The target was an alpha-L-arabinofuranosidase B (ABFB) domain-containing protein from Actinomycetes.

Target sequence: MSPLRDSQFRIVPGLANSSGYVSFESVNYPGYYLRHYAYDGQLAANDGTATFAADATFKQVAGLADSSWVSFQSYNYPTRYLRHYDYLLRIDPISTATEKADATFRITS

Starting nanobody, numbered sequentially: EVQLVESGGGLVKPGGSLRLSCAASGFTFSDYIMAWFRQAPGKEREFVSAISSSGGTAYARSVKGRFTISRDNAKNSLYLQMNSLRAEDTAVYYCAAPRGILLGYSPRGYDYWGQGTLVTVSS

The two are predicted to dock like this:
Amino acid sequence: MSPLRDSQFRIVPGLANSSGYVSFESVNYPGYYLRHYAYDGQLAANDGTATFAADATFKQVAGLADSSWVSFQSYNYPTRYLRHYDYLLRIDPISTATEKADATFRITS
Amino acid sequence: EVQLVESGGGLVKPGGSLRLSCAASGFTFSDYIMAWFRQAPGKEREFVSAISSSGGTAYARSVKGRFTISRDNAKNSLYLQMNSLRAEDTAVYYCAAPRGILLGYSPRGYDYWGQGTLVTVSS
């Protein structure tokens, strides 16, 4: 399985909490989700555990670099946000302008 | 092989207009979100505008109301109409395509890039 470079996702209700939270299911690999592991993003098969569900669940919040966009706060590590890092995805604390930009997304359809 | 080739850059006076084009090949253009970024000397590439496969658009706050993104899927082409140009719009403009449906505010979310076209706004 490639690193997250092949990360076309659809947005689904959060595996750990469907109200106000989301998970990212791979378009190319149904049943595989973006989850954090040791703070790195990885694409992994849902193993049905509560730990996996928590690692794969994010709260959609106002974008840290632009409030008309969105950011994704980790469900189980709420001081950390999904961000691009060196062309990969991970969760990190966000403070600098560069980090805020890396953690800011827009969902398009 | 994926290719993105920008054109239409040039020298223009403040208040003027330019239209940039991006010719795409090597992938199913109509399936992809497409974006414009720009890079001024000594700065990082910054988001300018994006358009989804269905035609939904997004703009950086600094260009909203002045720039219009569009696409022609039959011609595999992306466009940026730039009006009311200002000196701060001087930059190399890049056509880009992201990894997926998450449109990133930073350039680190994009796999495919053109070579760029220079826009200079100067009196």
């Amino acid at each position: 399985m490639s690193p997250l470079r092949d990360s076309q996702f659809r947005i689904v209700p959060g595996l750990a909490n469907s109200s106000g939270y989301v998970s990212f299911e791979s378009v190319n690999y149904p049943g595989y989700y973006l989850r954090h592991y040791a703070y790195d993003g990885q694409l992994a098969a849902n193993d049905g555990t509560a730990t996996f569900a928590a690692d794969a669940t994010f709260k959609q919040v106002a974008g840290l670099a632009d409030s008309s966009w969105v950011s994704f706060q980790s469900y189980n590590y709420p001081t950390r946000y999904l961000r691009h890092y060196d062309y990969l995805l991970r969760i990190d604390p966000i403070s600098t302008a560069t980090e805020k930009a890396d953690a800011t997304f827009r969902i398009t359809s | 092989e994926v290719q993105l080739v920008e054109s239409g850059g040039g020298l223009v006076k403040p208040g003027g207009s330019l239209r940039l084009s991006c010719a795409a090949s090597g992938f199913t253009f109509s399936d992809y979100i497409m974006a414009w970024f720009r890079q001024a000397p000594g700065k990082e590439r910054e988001f300018v505008s994006a358009i989804s496969s269905s035609g939904g658009t997004a703009y950086a706050r600094s260009v909203k109301g002045r720039f219009t993104i569009s696409r022609d899927n039959a011609k595999n082409s992306l466009y940026l109409q730039m009006n009311s140009l200002r000196a701060e719009d001087t930059a190399v403009y890049y056509c880009a395509a992201p990894r997926g449906i998450l449109l990133g505010y930073s350039p680190r979310g994009y796999d495919y890039w053109g070579q760029g076209t220079l826009v200079t706004v100067s009196s």

All structures and effects came from comparing computed models, and none was measured.

For the S52T and Y105L variant, predicted affinity fell relative to the starting nanobody, which remained the parent, or best design so far. Binder Y105, in the CDR3 loop, had rested against target A65, D66, W69, A101 and T104, while S52 in CDR2 made little contact. The variant could not be placed reliably, perhaps because leucine covered less of that broad patch.

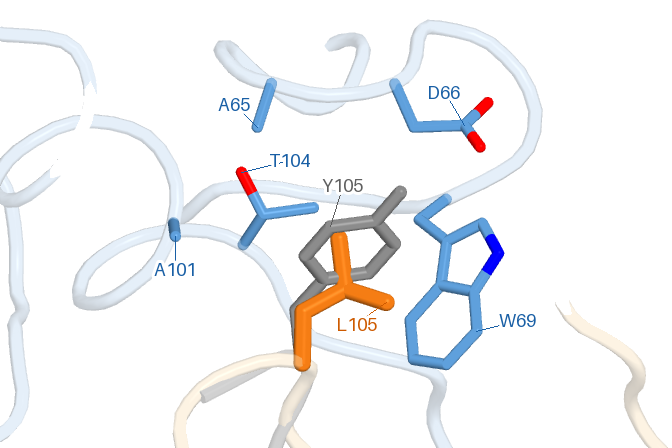
Y105L near target A65, D66 and W69, with the old side chain gray, the new one orange and target residues blue. Only one of the repeated predictions is pictured each time, with dashes for its possible hydrogen bonds; some don't hold up in repeat predictions, and the text doesn't count them.

When R99E and Y105G were applied, modelled binding went down. Binder R99 had hydrogen-bonded to the backbone of target Y87. One mutation reversed a charge and the other removed the tyrosine side chain, so either could explain why no dependable complex emerged.

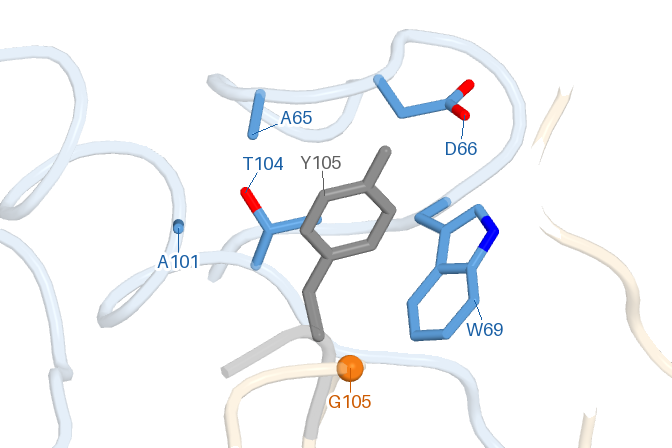
Y105G overlaid on the parent's pose, near target A65, W69 and T104.

The binder with S53Y and S106H was predicted to be weaker than the parent. Binder S53 had only grazed target S109, but binder S106 lay against target A101 and hydrogen-bonded to D102. Histidine may have been too bulky there, although the variant's position was uncertain.

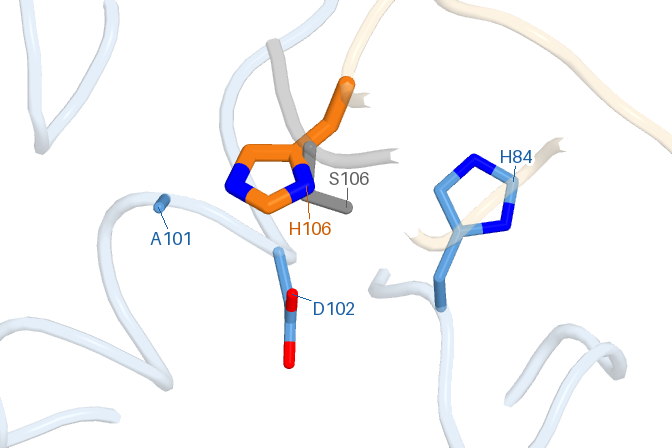
S106H beside target H84, A101 and D102.

For the I101T and G109D variant, computed affinity dropped. Binder I101 had packed against target F9 and I11, nonpolar neighbours that probably suited the smaller, polar threonine less well. G109D also added a charge near target H84. No clear binding mode remained.

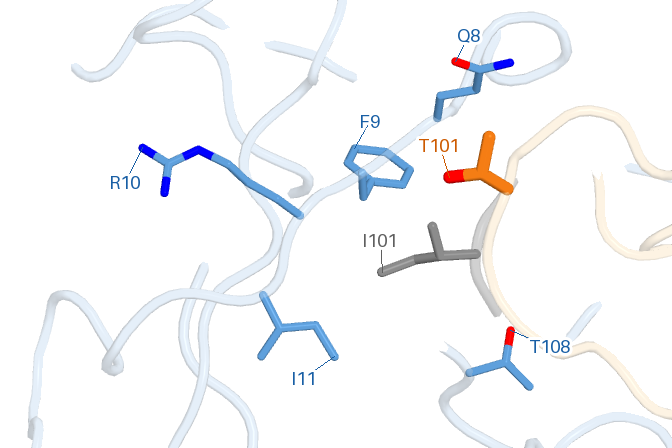
I101T overlaid on the parent's pose, near target F9, R10 and I11.

With Y105R and P107V applied, predicted binding declined. Arginine replaced the ring lying against target W69 with a flexible, charged chain, and valine removed a proline that hardly met the target but may have shaped the loop. The new contacts could not be assigned.

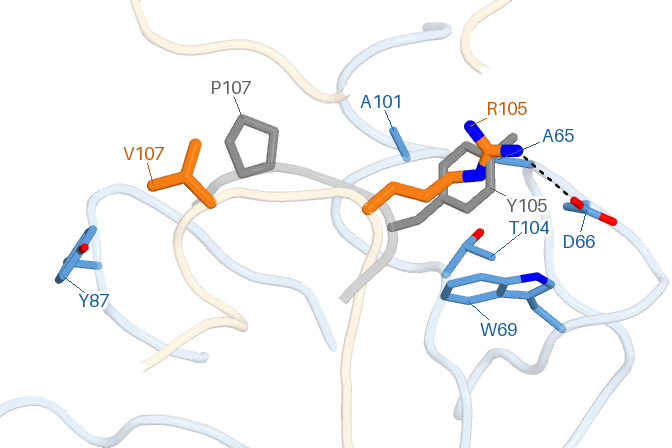
Y105R and P107V with target D66, W69 and Y87.

The binder carrying L102Q and S106H was modelled as weaker than the parent. Binder L102 had nestled among target F24, F72 and F105, an aromatic cluster that offered a polar amide few partners. That mismatch, the histidine at 106, or both may explain the lack of a trustworthy pose.

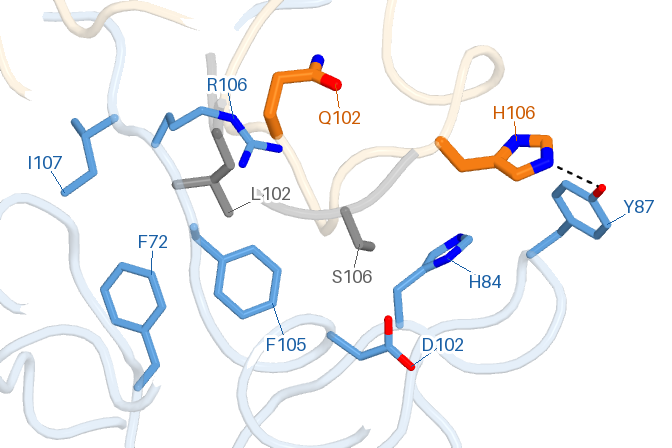
L102Q and S106H with target F72, H84, D102 and F105.

For the Y105H and P107L variant, expected affinity fell. Histidine kept a ring at binder position 105, but a smaller, more polar one for the patch around target W69. With the proline also gone and the docking uncertain, neither mutation could be singled out.

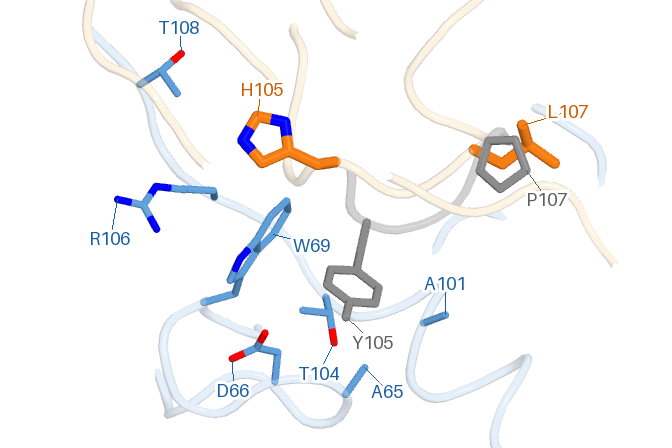
Y105H and P107L overlaid on the parent's pose, near target W69, A101 and T104.

When P98L and G104S were applied, predicted binding went up sharply, and this variant became the parent. Binder G104 had only brushed the target, whereas serine hydrogen-bonded to target H84. Binder L98 lightly touched target S7, where proline had made no steady contact.

Neighbouring residues gained contacts too: binder R99 met target Q8, binder L102 reached target I107, and binder I101 formed a backbone hydrogen bond with target T108. The loop seemed to have seated better, whether through the added hydroxyl, the release of proline's backbone constraint, or both.

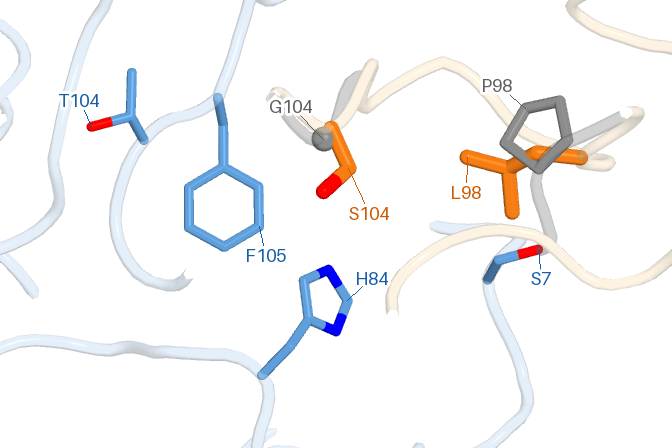
G104S and P98L with target S7, H84, T104 and F105.

The binder with S54G and L98N was predicted to be stronger than the parent, and both mutations were carried forward. Glycine gave up a faint contact with target S109, and asparagine skimmed target S7 much as leucine had, so the local contacts did not explain the gain. Elsewhere, binder I101 picked up target R10 and binder R108 picked up target H84, suggesting an indirect adjustment of the loop.

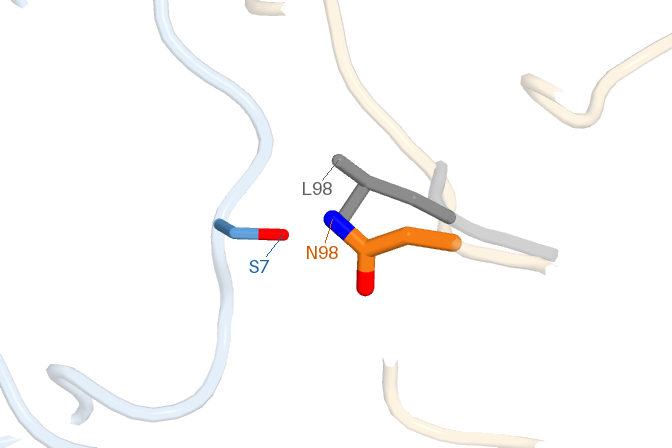
L98N beside target S7.

For the R99S and G109L variant, computed affinity fell steeply. Binder R99 had leaned on target Q8 and hydrogen-bonded through its backbone to target S7. Serine may have been too short to keep that packing, or leucine too large for the glycine's place near target H84. The modelled complex was too uncertain to decide.

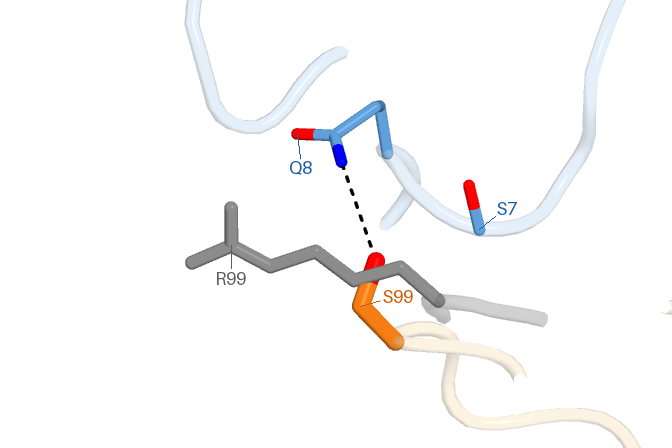
R99S beside target S7 and Q8.

When L102H and L103D were introduced, modelled binding went down heavily. Binder L102 had contacted target F72, F105 and I107, while binder L103 lay against target W69, R106 and T108. No reliable arrangement survived, plausibly because burying polar groups, especially a charged aspartate, meant stripping away their water for little return.

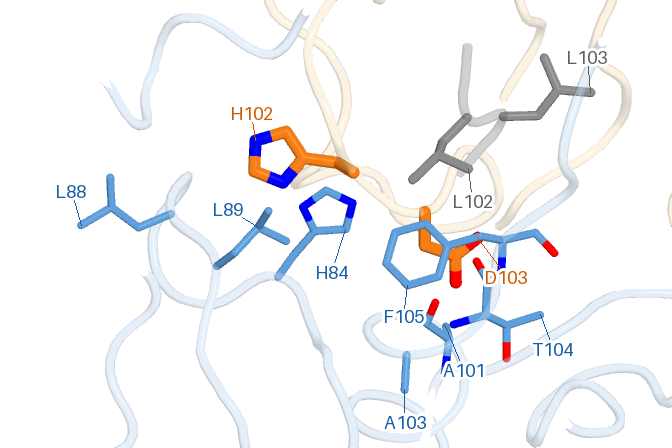
L103D and L102H overlaid on the parent's pose, near target H84, T104 and F105.

The binder with Y105L and R108Y was predicted to be weaker than the parent. Leucine kept the backbone hydrogen bond to target T104 and the packing on W69 and A101, but no longer reached A65 or D66. Tyrosine at binder position 108 lay against target H84, D86 and Y87, yet gave up arginine's salt bridge to D102. Binder S106 also lost contact with target A101. The new packing apparently did not repay these losses.

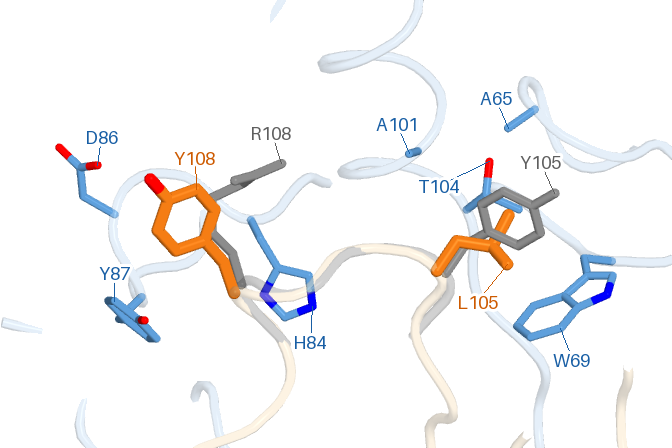
Y105L and R108Y with target A65, W69, H84, D86 and Y87.

For the A58I and S106D variant, expected affinity dropped far below the parent's. Aspartate put a negative charge where serine had hydrogen-bonded to target D102, inviting repulsion. Isoleucine added bulk where binder A58, in CDR2, met target W69 and R106. Either might explain why the nanobody found no definite position.

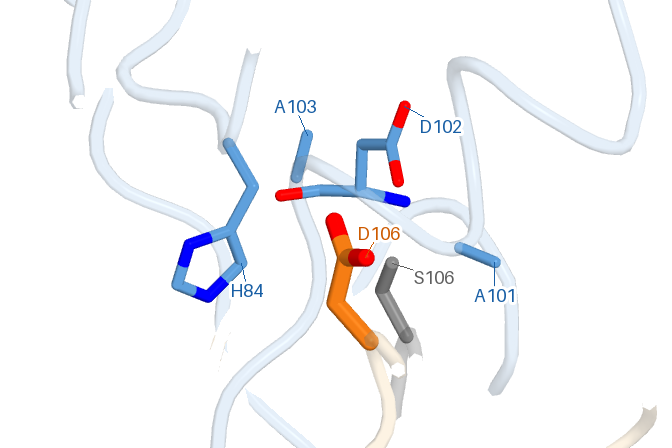
S106D overlaid on the parent's pose, near target H84, A101 and D102.

With L103I and S106K applied, predicted binding went down sharply. Binder L103 had paired its backbone with that of target R106, and isoleucine's branch next to the backbone may have disturbed the fit. Lysine complemented target D102 in charge but was possibly too long for the serine's site. There was no dependable structure against which to check either idea.

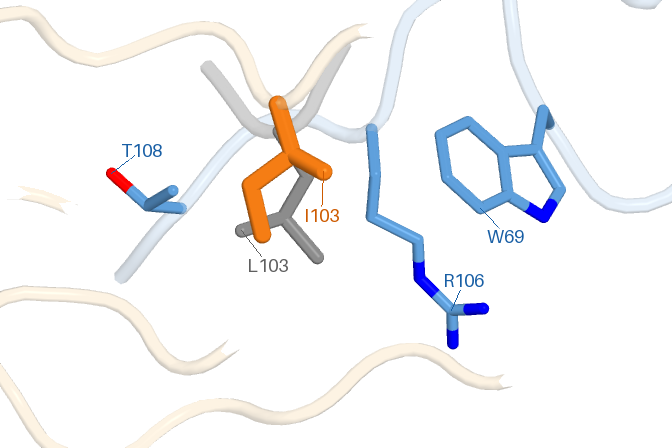
L103I beside target W69, R106 and T108.

The binder carrying G100M and I101M was computed to be weaker than the parent. At binder position 101, methionine lost isoleucine's packing on target F9, R10 and I11 and its backbone pairing with T108, though another hydrogen bond to T108 persisted. Binder M100 merely grazed target S7, and binder R99 lost its hydrogen bond to that residue. Longer side chains thus brought less contact here.

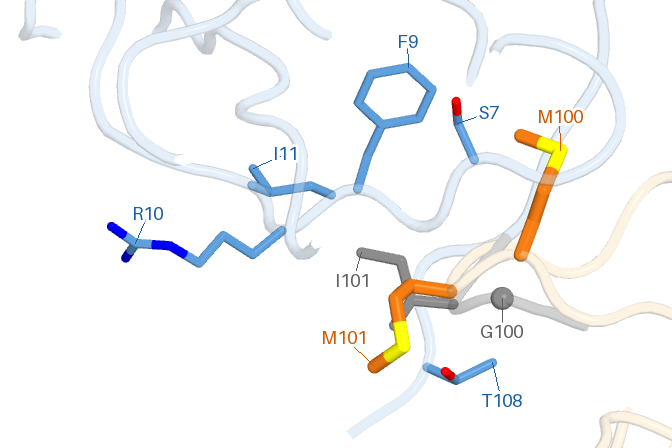
I101M and G100M with target S7, F9, R10, I11 and T108.

For the L102I and L103M variant, predicted affinity rose, making it the new parent. Binder I102 kept target F105 and exchanged F72 and I107 for F24. Binder M103 preserved leucine's contacts with target W69, R106 and T108, including the backbone pairing. Both side chains stayed hydrophobic and may have fitted more comfortably, but the contacts alone did not explain the gain: binder I101 lost target F9 and R10, and binder R99 lost its hydrogen bond to target S7.

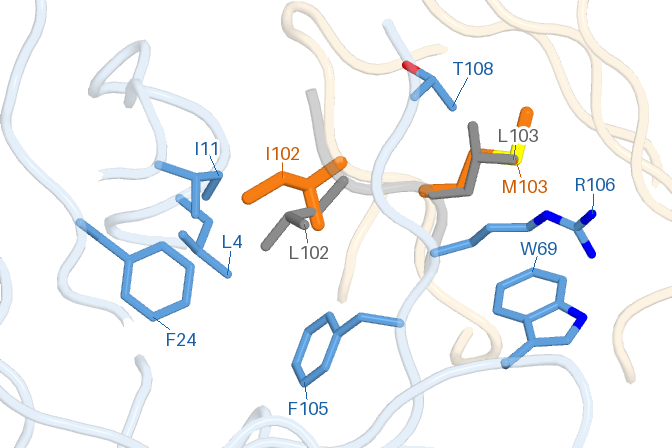
L103M and L102I with target F24, W69, F105 and R106.

When I102E and R108Q were applied, modelled binding went down steeply. Glutamate put a charge where isoleucine had met target F24 and F105, and neutral glutamine could not sustain the salt bridge to target D102. Both changes were plausible reasons why the complex could no longer be modelled with confidence.

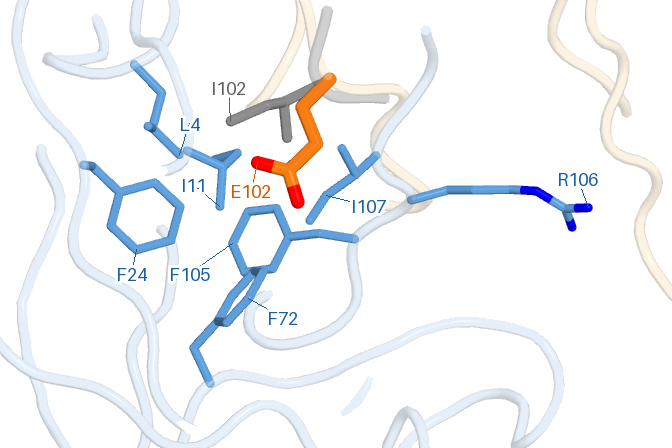
I102E overlaid on the parent's pose, near target F24, F72, F105 and I107.

The best design carried S54G, P98N (by way of leucine), L102I, L103M and G104S. Its interface was confidently modelled, and it was predicted to bind far better than the starting nanobody.

Final sequence: EVQLVESGGGLVKPGGSLRLSCAASGFTFSDYIMAWFRQAPGKEREFVSAISSGGGTAYARSVKGRFTISRDNAKNSLYLQMNSLRAEDTAVYYCAANRGIIMSYSPRGYDYWGQGTLVTVSS

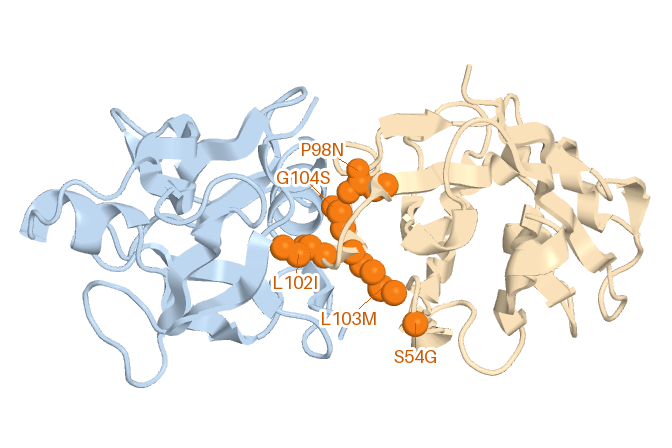
The final complex, with the target pale blue, the binder pale orange and side chains that differ from the start as orange spheres.

The predictions favored a binder whose CDR3 carried most of the interface, with backbone hydrogen bonds from binder positions 101, 103 and 105 to target T108, R106 and T104. Along that stretch they favored isoleucine at 101, a hydrophobic residue at 102 against the target's phenylalanines, and another at 103 against target W69, with isoleucine and methionine the best pair tried. At 105 they favored tyrosine, broad enough to reach target A65 and D66.

Around this core, the preferred polar residues were serine at binder position 104 for target H84, and serine at 106 and arginine at 108 for target D102. Support came from binder F47 and A58 on target W69, binder R99 on target Q8, and a salt bridge from binder D111 to target R5.

Because mutations came in pairs, each preference remained an inference. Within that limit, the predictions argued against polar or charged side chains at binder positions 101 to 103, replacing Y105, bulk or charge at 106, and giving up the arginines at 99 and 108.